User: The target is a putative lipoprotein from Pseudomonadota, possibly just one domain of it: MRSKILSIACLGGISITAHAQVACPSGWIPYSATSCGPAPRTQAAPTQQAPTFSLATTWGAIATDGVKGVLGTAVGGESERGAARTAMADCQAKGGATCKVQLTYSNGCGAMIVGSKGFSTAGAGTREEAIQKGMAICQTDGDTACRLYYTDCSLPKSAR

The starting binder is a nanobody, numbered sequentially along its chain: EVQLVESGGGLVQPGGSLRLSCAASGGSLSKSQVGWFRQAPGKEREFVAAIDTEDGTTAYADSVKGRFTISADNSKNTAYLQMNSLKPEDTAVYYCAKERSFGVLDWGQGTLVTVSS

Co-folded model of the target and the binder:
């Protein structure tokens, strides 16, 4: 049975004079005739636990060696430079010799499109948008062989 | 598409030097990556050196590091491979390659280098 005792009682209902002896847990007071909530923070550290979700920016990157055909990537980086370094190191670890950062992106998605006349990278808020932007760039010179090669996302995360 | 023509190959004694050239036409080497590869008889083609013509970054295979130097002259649309302290194991056909797309290269026809006494 789900007792809907609102244990997350955001102080609803005002019962300032009610000393009703509902069965409240230790340290809680009646908020109404049938509900309990925490006492006015008498034990609390002086924290107002406002339910704020703080989101931290994360960074992704794409690095390539065009001569050796090696791709290095990063997602979840704490900074643009950090994501770029991680993608470069990944490219080098996979055997790239002249690795170069092609794209950094934050709080979104990256895509790499490869054609017969060139390749493109693009970032956007969604995977689908990043792919479409990359395809449009790849096709600008009339390249009919453009195909998705890589896509990934680096989305904001909880900053605890 | 870029056409690449290698030159400068030949016969040289161990310890000698050669300078290979890779002249490009029908497109520019600038803002691209250019590499040298080689293929010895009975072996797979292997990477030798590469240069990014935009920022000048270079890389070399371990077997040639310190002996070979890649360079590019964008005004002449030409890449070079200076080969010093040549050894018999450097004997191969040397190919120039230019990045066209990711892992897709325009290739030259190759120039033969023979290191023999």
């Amino acid at each position: 049975m789900r007792s809907k005792i609102l244990s997350i009682a955001c102080l609803g209902g005002i019962s300032i004079t009610a000393h009703a002896q509902v069965a409240c847990p230790s340290g809680w007071i009646p908020y109404s005739a049938t509900s309990c909530g925490p006492a006015p923070r008498t034990q609390a550290a002086p924290t107002q636990q406002a339910p704020t979700f703080s989101l931290a920016t994360t960074w992704g990157a794409i690095a390539t060696d065009g001569v050796k055909g090696v791709l290095g990537t990063a997602v979840g980086g704490e900074s643009e430079r950090g994501a770029a370094r991680t993608a470069m190191a990944d490219c080098q670890a996979k055997g790239g010799a002249t690795c170069k950062v092609q794209l950094t992106y934050s709080n979104g998605c990256g895509a790499m499109i490869v054609g017969s006349k060139g390749f493109s990278t693009a970032g956007a808020g969604t995977r689908e948008e990043a792919i479409q932007k990359g395809m449009a760039i790849c096709q600008t010179d009339g390249d009919t062989a453009c195909r998705l090669y890589y896509t990934d996302c680096s989305l904001p995360k909880s900053a605890r | 598409e870029v056409q690449l023509v290698e030159s400068g190959g030949g016969l040289v004694q161990p310890g000698g030097s050669l300078r290979l050239s890779c002249a490009a036409s029908g497109g520019s080497l600038s803002k691209s990556q250019v590499g040298w590869f080689r293929q010895a008889p009975g072996k797979e083609r292997e990477f030798v050196a590469a240069i990014d013509t935009e920022d000048g970054t270079t890389a070399y295979a371990d077997s040639v590091k310190g002996r070979f130097t890649i360079s590019a002259d964008n005004s002449k649309n030409t890449a070079y491979l200076q080969m010093n302290s040549l050894k018999p194991e450097d004997t191969a056909v040397y190919y120039c390659a230019k990045e066209r797309s990711f892992g897709v290269l325009d290739w030259g026809q190759g120039t033969l280098v023979t290191v023999s006494s």

Where is the site?

Model: It spans the target's strand residues T64, D65, G69 to L71, K100, M112, V114, F119 and Y149, and loop residues G66 to K68, A97, T98 and G115 to G118. Every structure and change in binding here is computed, not measured. Each design is compared with the template, the best design so far, initially the starting nanobody.

User: Take G to S at position 35, in CDR1. Which is predicted to bind more tightly, this design or the template?

Model: The template, by far. G35 only grazes target V67, whereas serine packs against it. Other contacts appear, but binder Q33 loses its hydrogen bonds to the backbone of target G66 and V67. Even a small side chain here may displace that loop.

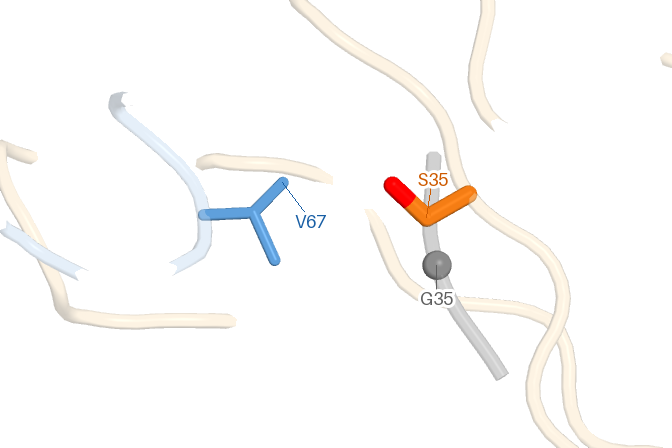
G to S at position 35 beside target V67, with the old side chain gray, the new one orange and target residues blue. The close-ups each come from a single predicted structure, whose polar contacts are dashed; only those that persist from model to model count as bonds in the text.

User: Do A to F at position 50 and T to S at position 57 together raise, lower or preserve predicted binding?

Model: They lower it sharply. Both CDR2 residues originally brush target T98, and the new design has no reliable pose. The bulky ring may not fit, but neither replacement is tested alone.

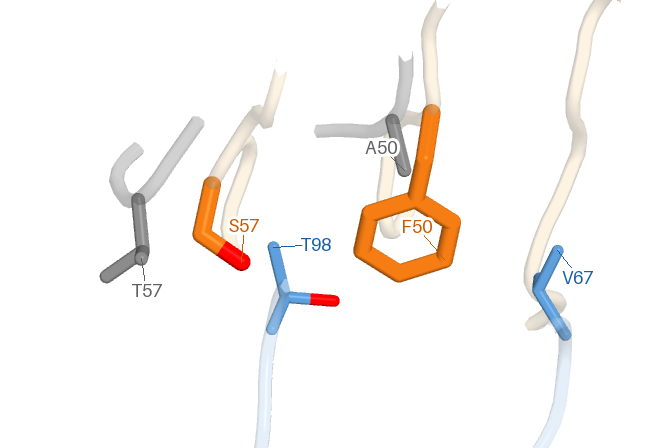
A to F at position 50 and T to S at position 57, with target V67 and T98.

User: What do D to S at position 52 and G to Y at position 103 do to predicted affinity?

Model: They lower it. In CDR2, serine gives up the salt bridge from D52 to target K100. In CDR3, tyrosine keeps glycine's backbone hydrogen bond to target G66 and adds packing on K68 and G69, while binder F102 gains target G66 and loses L71. The lost charge pair could outweigh the added packing, though the effects cannot be separated.

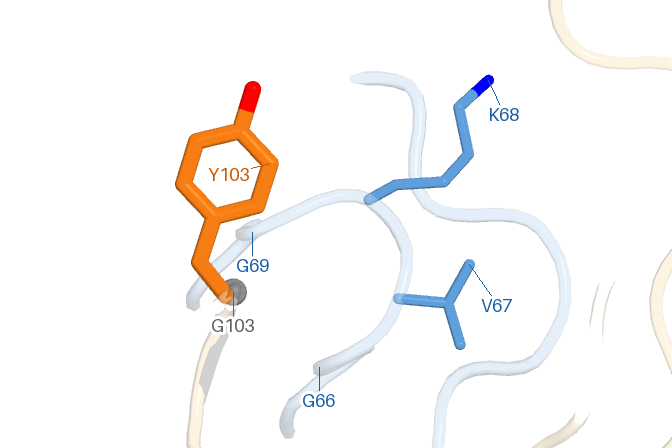
G to Y at position 103, with target G66 to G69.

User: With A to I at position 59, does the design or the template bind better in the prediction?

Model: The template, by a wide margin. This CDR2 alanine rests against target A97, and with isoleucine the binder cannot be placed with confidence. The spot probably lacks room for a larger, branched side chain.

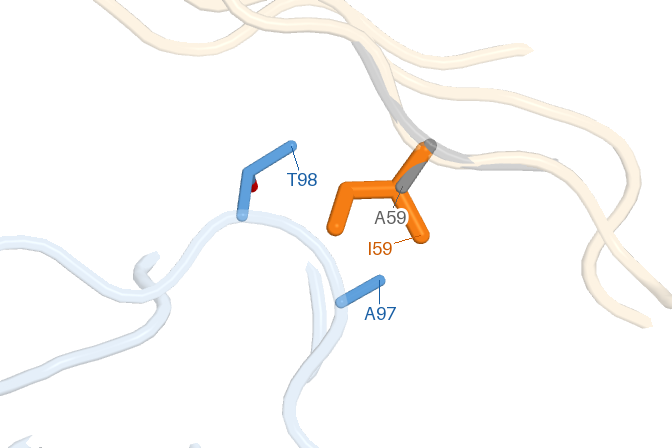
A to I at position 59, overlaid on the template's pose, with target A97 and T98.

User: Is F to H at position 102 expected to raise, lower or preserve binding?

Model: Lower it greatly. This CDR3 phenylalanine nestles among target T64, G69, V70, L71, M112, V114, F119 and Y149. Histidine yields no dependable pose, plausibly because its smaller, polar ring suits that largely hydrophobic pocket poorly.

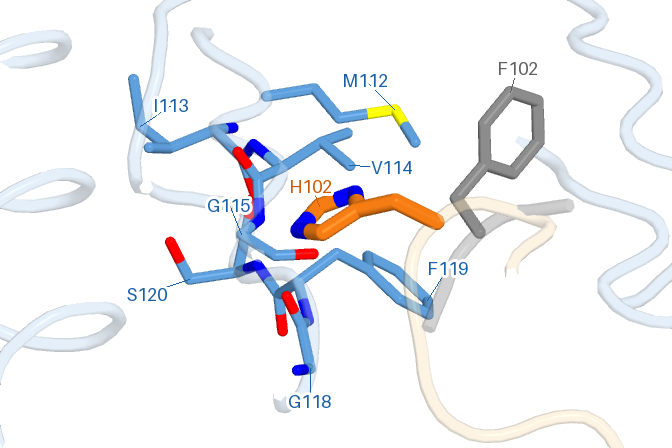
F to H at position 102, overlaid on the template's pose, with target residues including M112, V114 and F119.

User: What does S to P at position 101 do to computed affinity?

Model: It falls steeply. S101, in CDR3, hydrogen-bonds to the backbone of target G115 and G118 and lies against G118. With proline, the binder's placement is uncertain. Proline has neither a hydroxyl nor a backbone NH to donate, and it may also distort the loop.

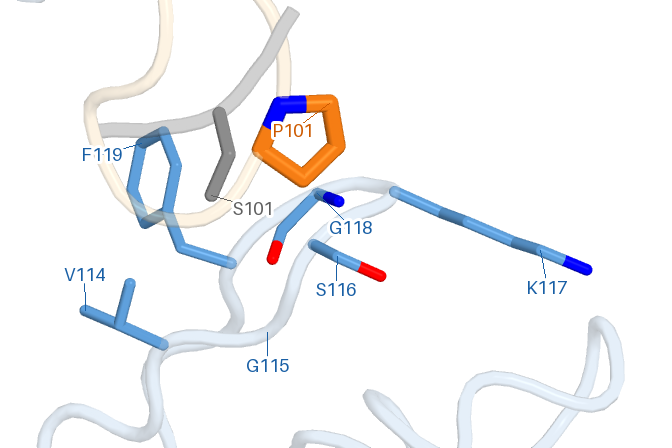
S to P at position 101, overlaid on the template's pose, with target V114 to F119.

User: Combine F to H at position 102 with L to S at position 105. Which does the prediction favor, design or template?

Model: The template, strongly. These CDR3 replacements put polar groups where F102 fills the target's pocket and L105 leans on target V67, and no trustworthy pose emerges. Histidine alone already has that effect, so the serine's share is unknown.

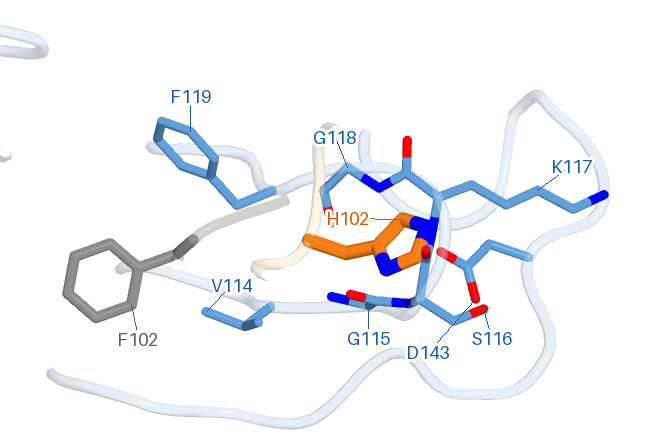
F to H at position 102, overlaid on the template's pose, with target V114 to F119 and D143.

User: Does I to V at position 51 raise, lower or preserve modelled binding?

Model: It roughly preserves it, and the template stays. This CDR2 isoleucine hardly reaches target T98, and valine makes no lasting contact. Trimming one carbon from such a peripheral residue seems to cost little.

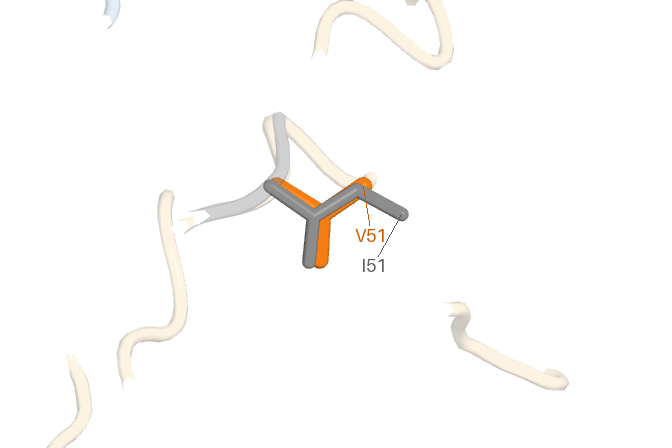
I to V at position 51, with no target residue near enough to draw.

User: How do R to V at position 100 and S to N at position 101 affect predicted affinity?

Model: They reduce it. Binder R100 hydrogen-bonds to the backbone of target S116, whereas valine merely skims K117. Asparagine keeps serine's bond to target G115 and its packing on G118, but not the bond to G118. Binder F102 also loses target V114 and F119, suggesting that these CDR3 neighbors help seat the ring.

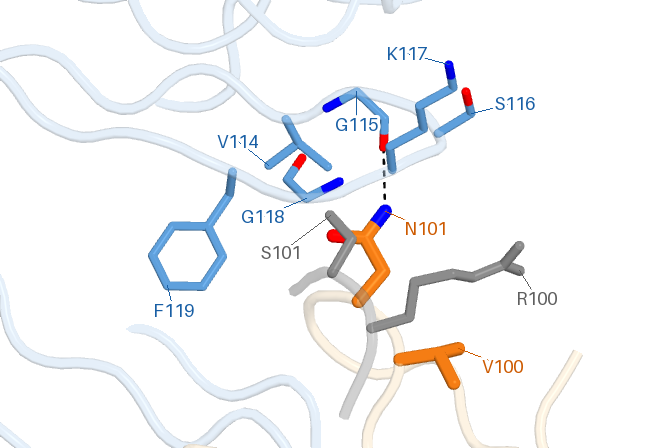
R to V at position 100 and S to N at position 101, with target V114 to F119.

User: For R to P at position 100, is the design or the template the tighter predicted binder?

Model: The template, by a long way. Arginine's hydrogen bond to target S116 gives way to an unresolved binding mode. Proline lacks arginine's donors and may bend CDR3 unfavorably.

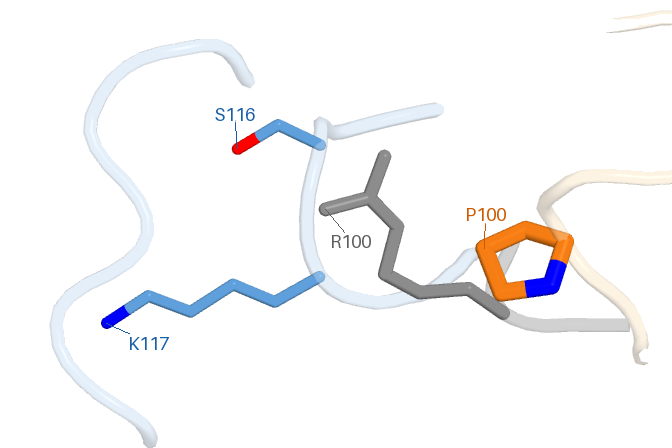
R to P at position 100, overlaid on the template's pose, with target S116 and K117.

User: Do Q to F at position 33 and I to T at position 51 raise, lower or preserve expected binding?

Model: They lower it severely, leaving no convincing pose. Q33, in CDR1, hydrogen-bonds to the backbone of target G66, V67 and T98 and to the T98 side chain, which a phenyl ring cannot do. That is the likelier cause, since binder I51 scarcely meets the target, but threonine could contribute.

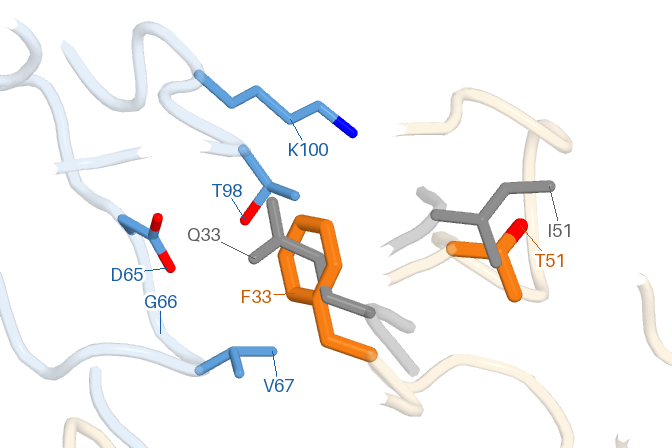
Q to F at position 33 and I to T at position 51, with target D65 to V67, T98 and K100.

User: What does F to V at position 102 do to predicted affinity?

Model: It drops heavily, and the model cannot settle on a placement. Valine is hydrophobic but probably too short to span the pocket that phenylalanine fills. Together with histidine, it suggests that both size and nonpolar character matter.

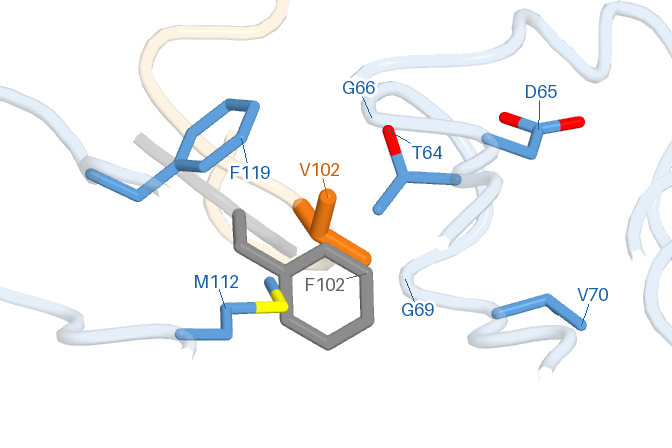
F to V at position 102, overlaid on the template's pose, with target residues including T64, V70, M112 and F119.

User: Consider D to P at position 52 with L to Q at position 105. Does the design or the template have stronger computed binding?

Model: The template, by far. Proline removes the charge that pairs with target K100, and glutamine puts a polar group where leucine meets target V67. The design's pose is unreliable, and either replacement could be responsible.

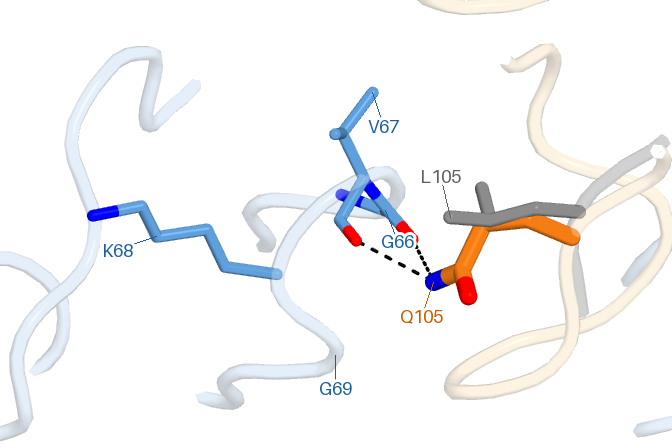
L to Q at position 105, with target G66 to G69.

User: Do T to V at position 57 and G to K at position 103 raise, lower or preserve predicted binding?

Model: They raise it greatly, and this design becomes the template. Valine brushes target T98 just as threonine does. Lysine trades glycine's backbone bond with target G66 for packing on G69 and a hydrogen bond to its backbone. Binder F47 and A50 gain packing on target V67, while binder L105 loses it and F102 loses target F119. Lysine's long, flexible side chain may suit the exposed backbone, but neither replacement is isolated.

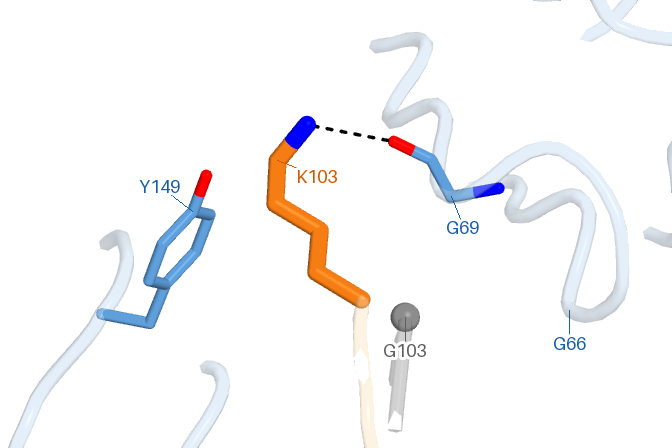
G to K at position 103, with target G66, G69 and Y149.

User: On this template, what does D to V at position 52 do to modelled affinity?

Model: It lowers it substantially. The salt bridge to target K100 disappears, and new packing, of valine on target T98 and binder Q33 on target D65, does not compensate. This single replacement points to the negative charge mattering, consistent with the serine and proline designs.

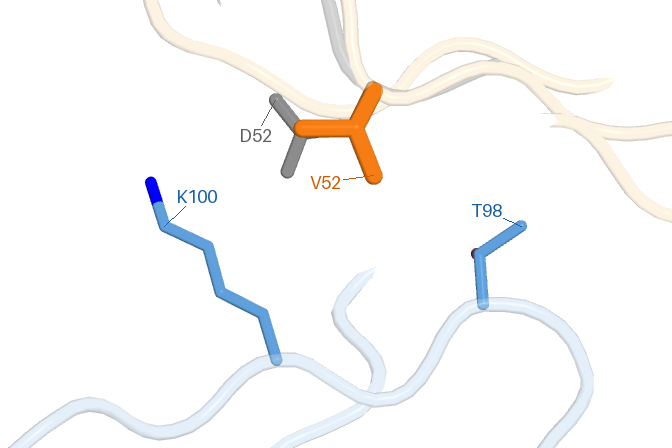
D to V at position 52, with target T98 and K100.

User: With V to I at position 104, which is predicted to bind more tightly, design or template?

Model: The design, which becomes the template. This CDR3 valine has no persistent target contact, while isoleucine just reaches target G115 and S116. Binder R100 regains its bond to the target S116 backbone, and F102 again packs on target F119. The extra bulk may help by supporting the loop.

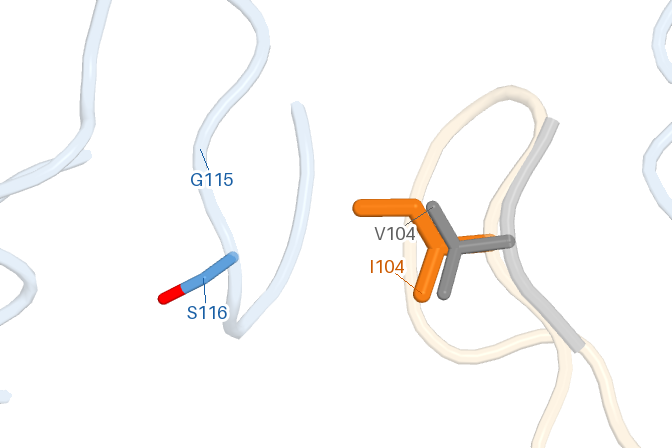
V to I at position 104, with target G115 and S116.

User: Are G to K at position 35 and R to H at position 100 expected to raise, lower or preserve binding?

Model: Lower it drastically, with no credible pose. Lysine probably crowds target V67, which glycine only grazes. The shorter histidine may miss arginine's bond to target S116 and its packing on K117. Their separate effects are unknown.

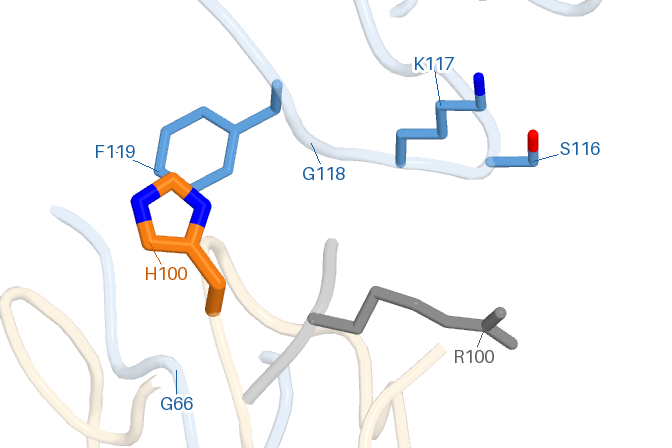
R to H at position 100, overlaid on the template's pose, with target G66 and S116 to F119.

User: What does I to G at position 104 do to predicted affinity?

Model: It lowers it. The light touch on target G115 and S116 vanishes, and binder K103 loses its bond to the target G69 backbone. Glycine may loosen CDR3, which fits the idea that bulk here steadies it.

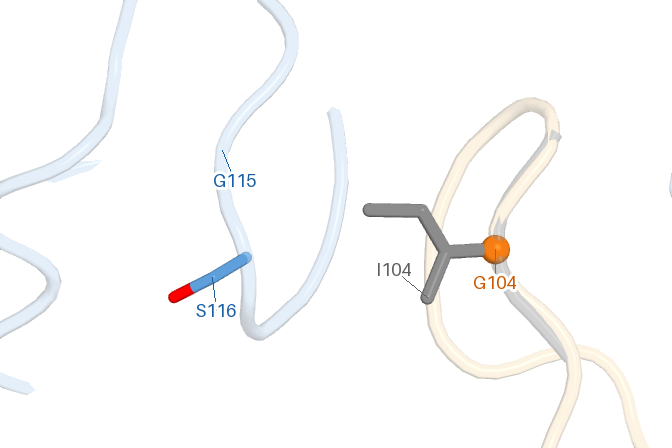
I to G at position 104, with target G115 and S116.

User: Which design is best overall?

Model: The one carrying T to V at position 57, G to K at position 103 and V to I at position 104. It is predicted to bind far better than the start, with a confidently modelled interface: EVQLVESGGGLVQPGGSLRLSCAASGGSLSKSQVGWFRQAPGKEREFVAAIDTEDGVTAYADSVKGRFTISADNSKNTAYLQMNSLKPEDTAVYYCAKERSFKILDWGQGTLVTVSS

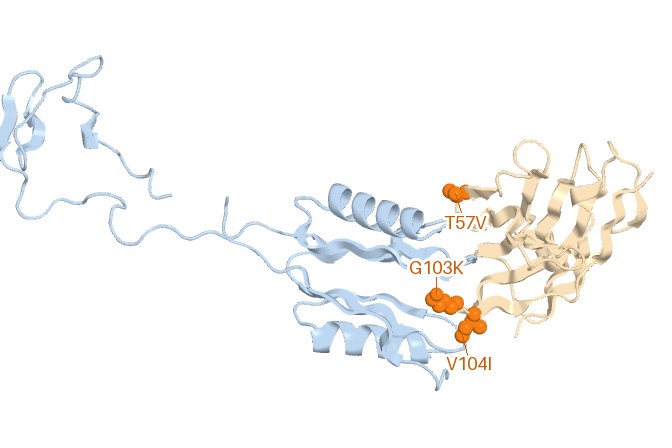
The whole final complex, with the target pale blue, the binder pale orange and side chains that differ from the start as orange spheres.

User: What does this target want from a binder?

Model: The predictions favor a large, nonpolar ring at binder position 102 to fill the target's hydrophobic pocket, flanked by residues that hydrogen-bond to target backbone: R100 to S116, S101 to G115 and G118, and K103 to G69. Lysine's benefit appears only alongside V57. A bulky aliphatic residue at binder position 104 seems to support this loop.

They also favor binder Q33 for bonding to target G66, V67 and T98, and a negative charge at binder position 52, which joins E54 in pairing with target K100. The binder's framework residues F37 and F47 cover target V67, though neither is varied.

They disfavor enlarging binder G35 or A59, and possibly A50, as well as proline at 100 or 101, a smaller or polar residue at 102, glycine at 104, and trading the salt bridge at 52 for hydrophobic packing.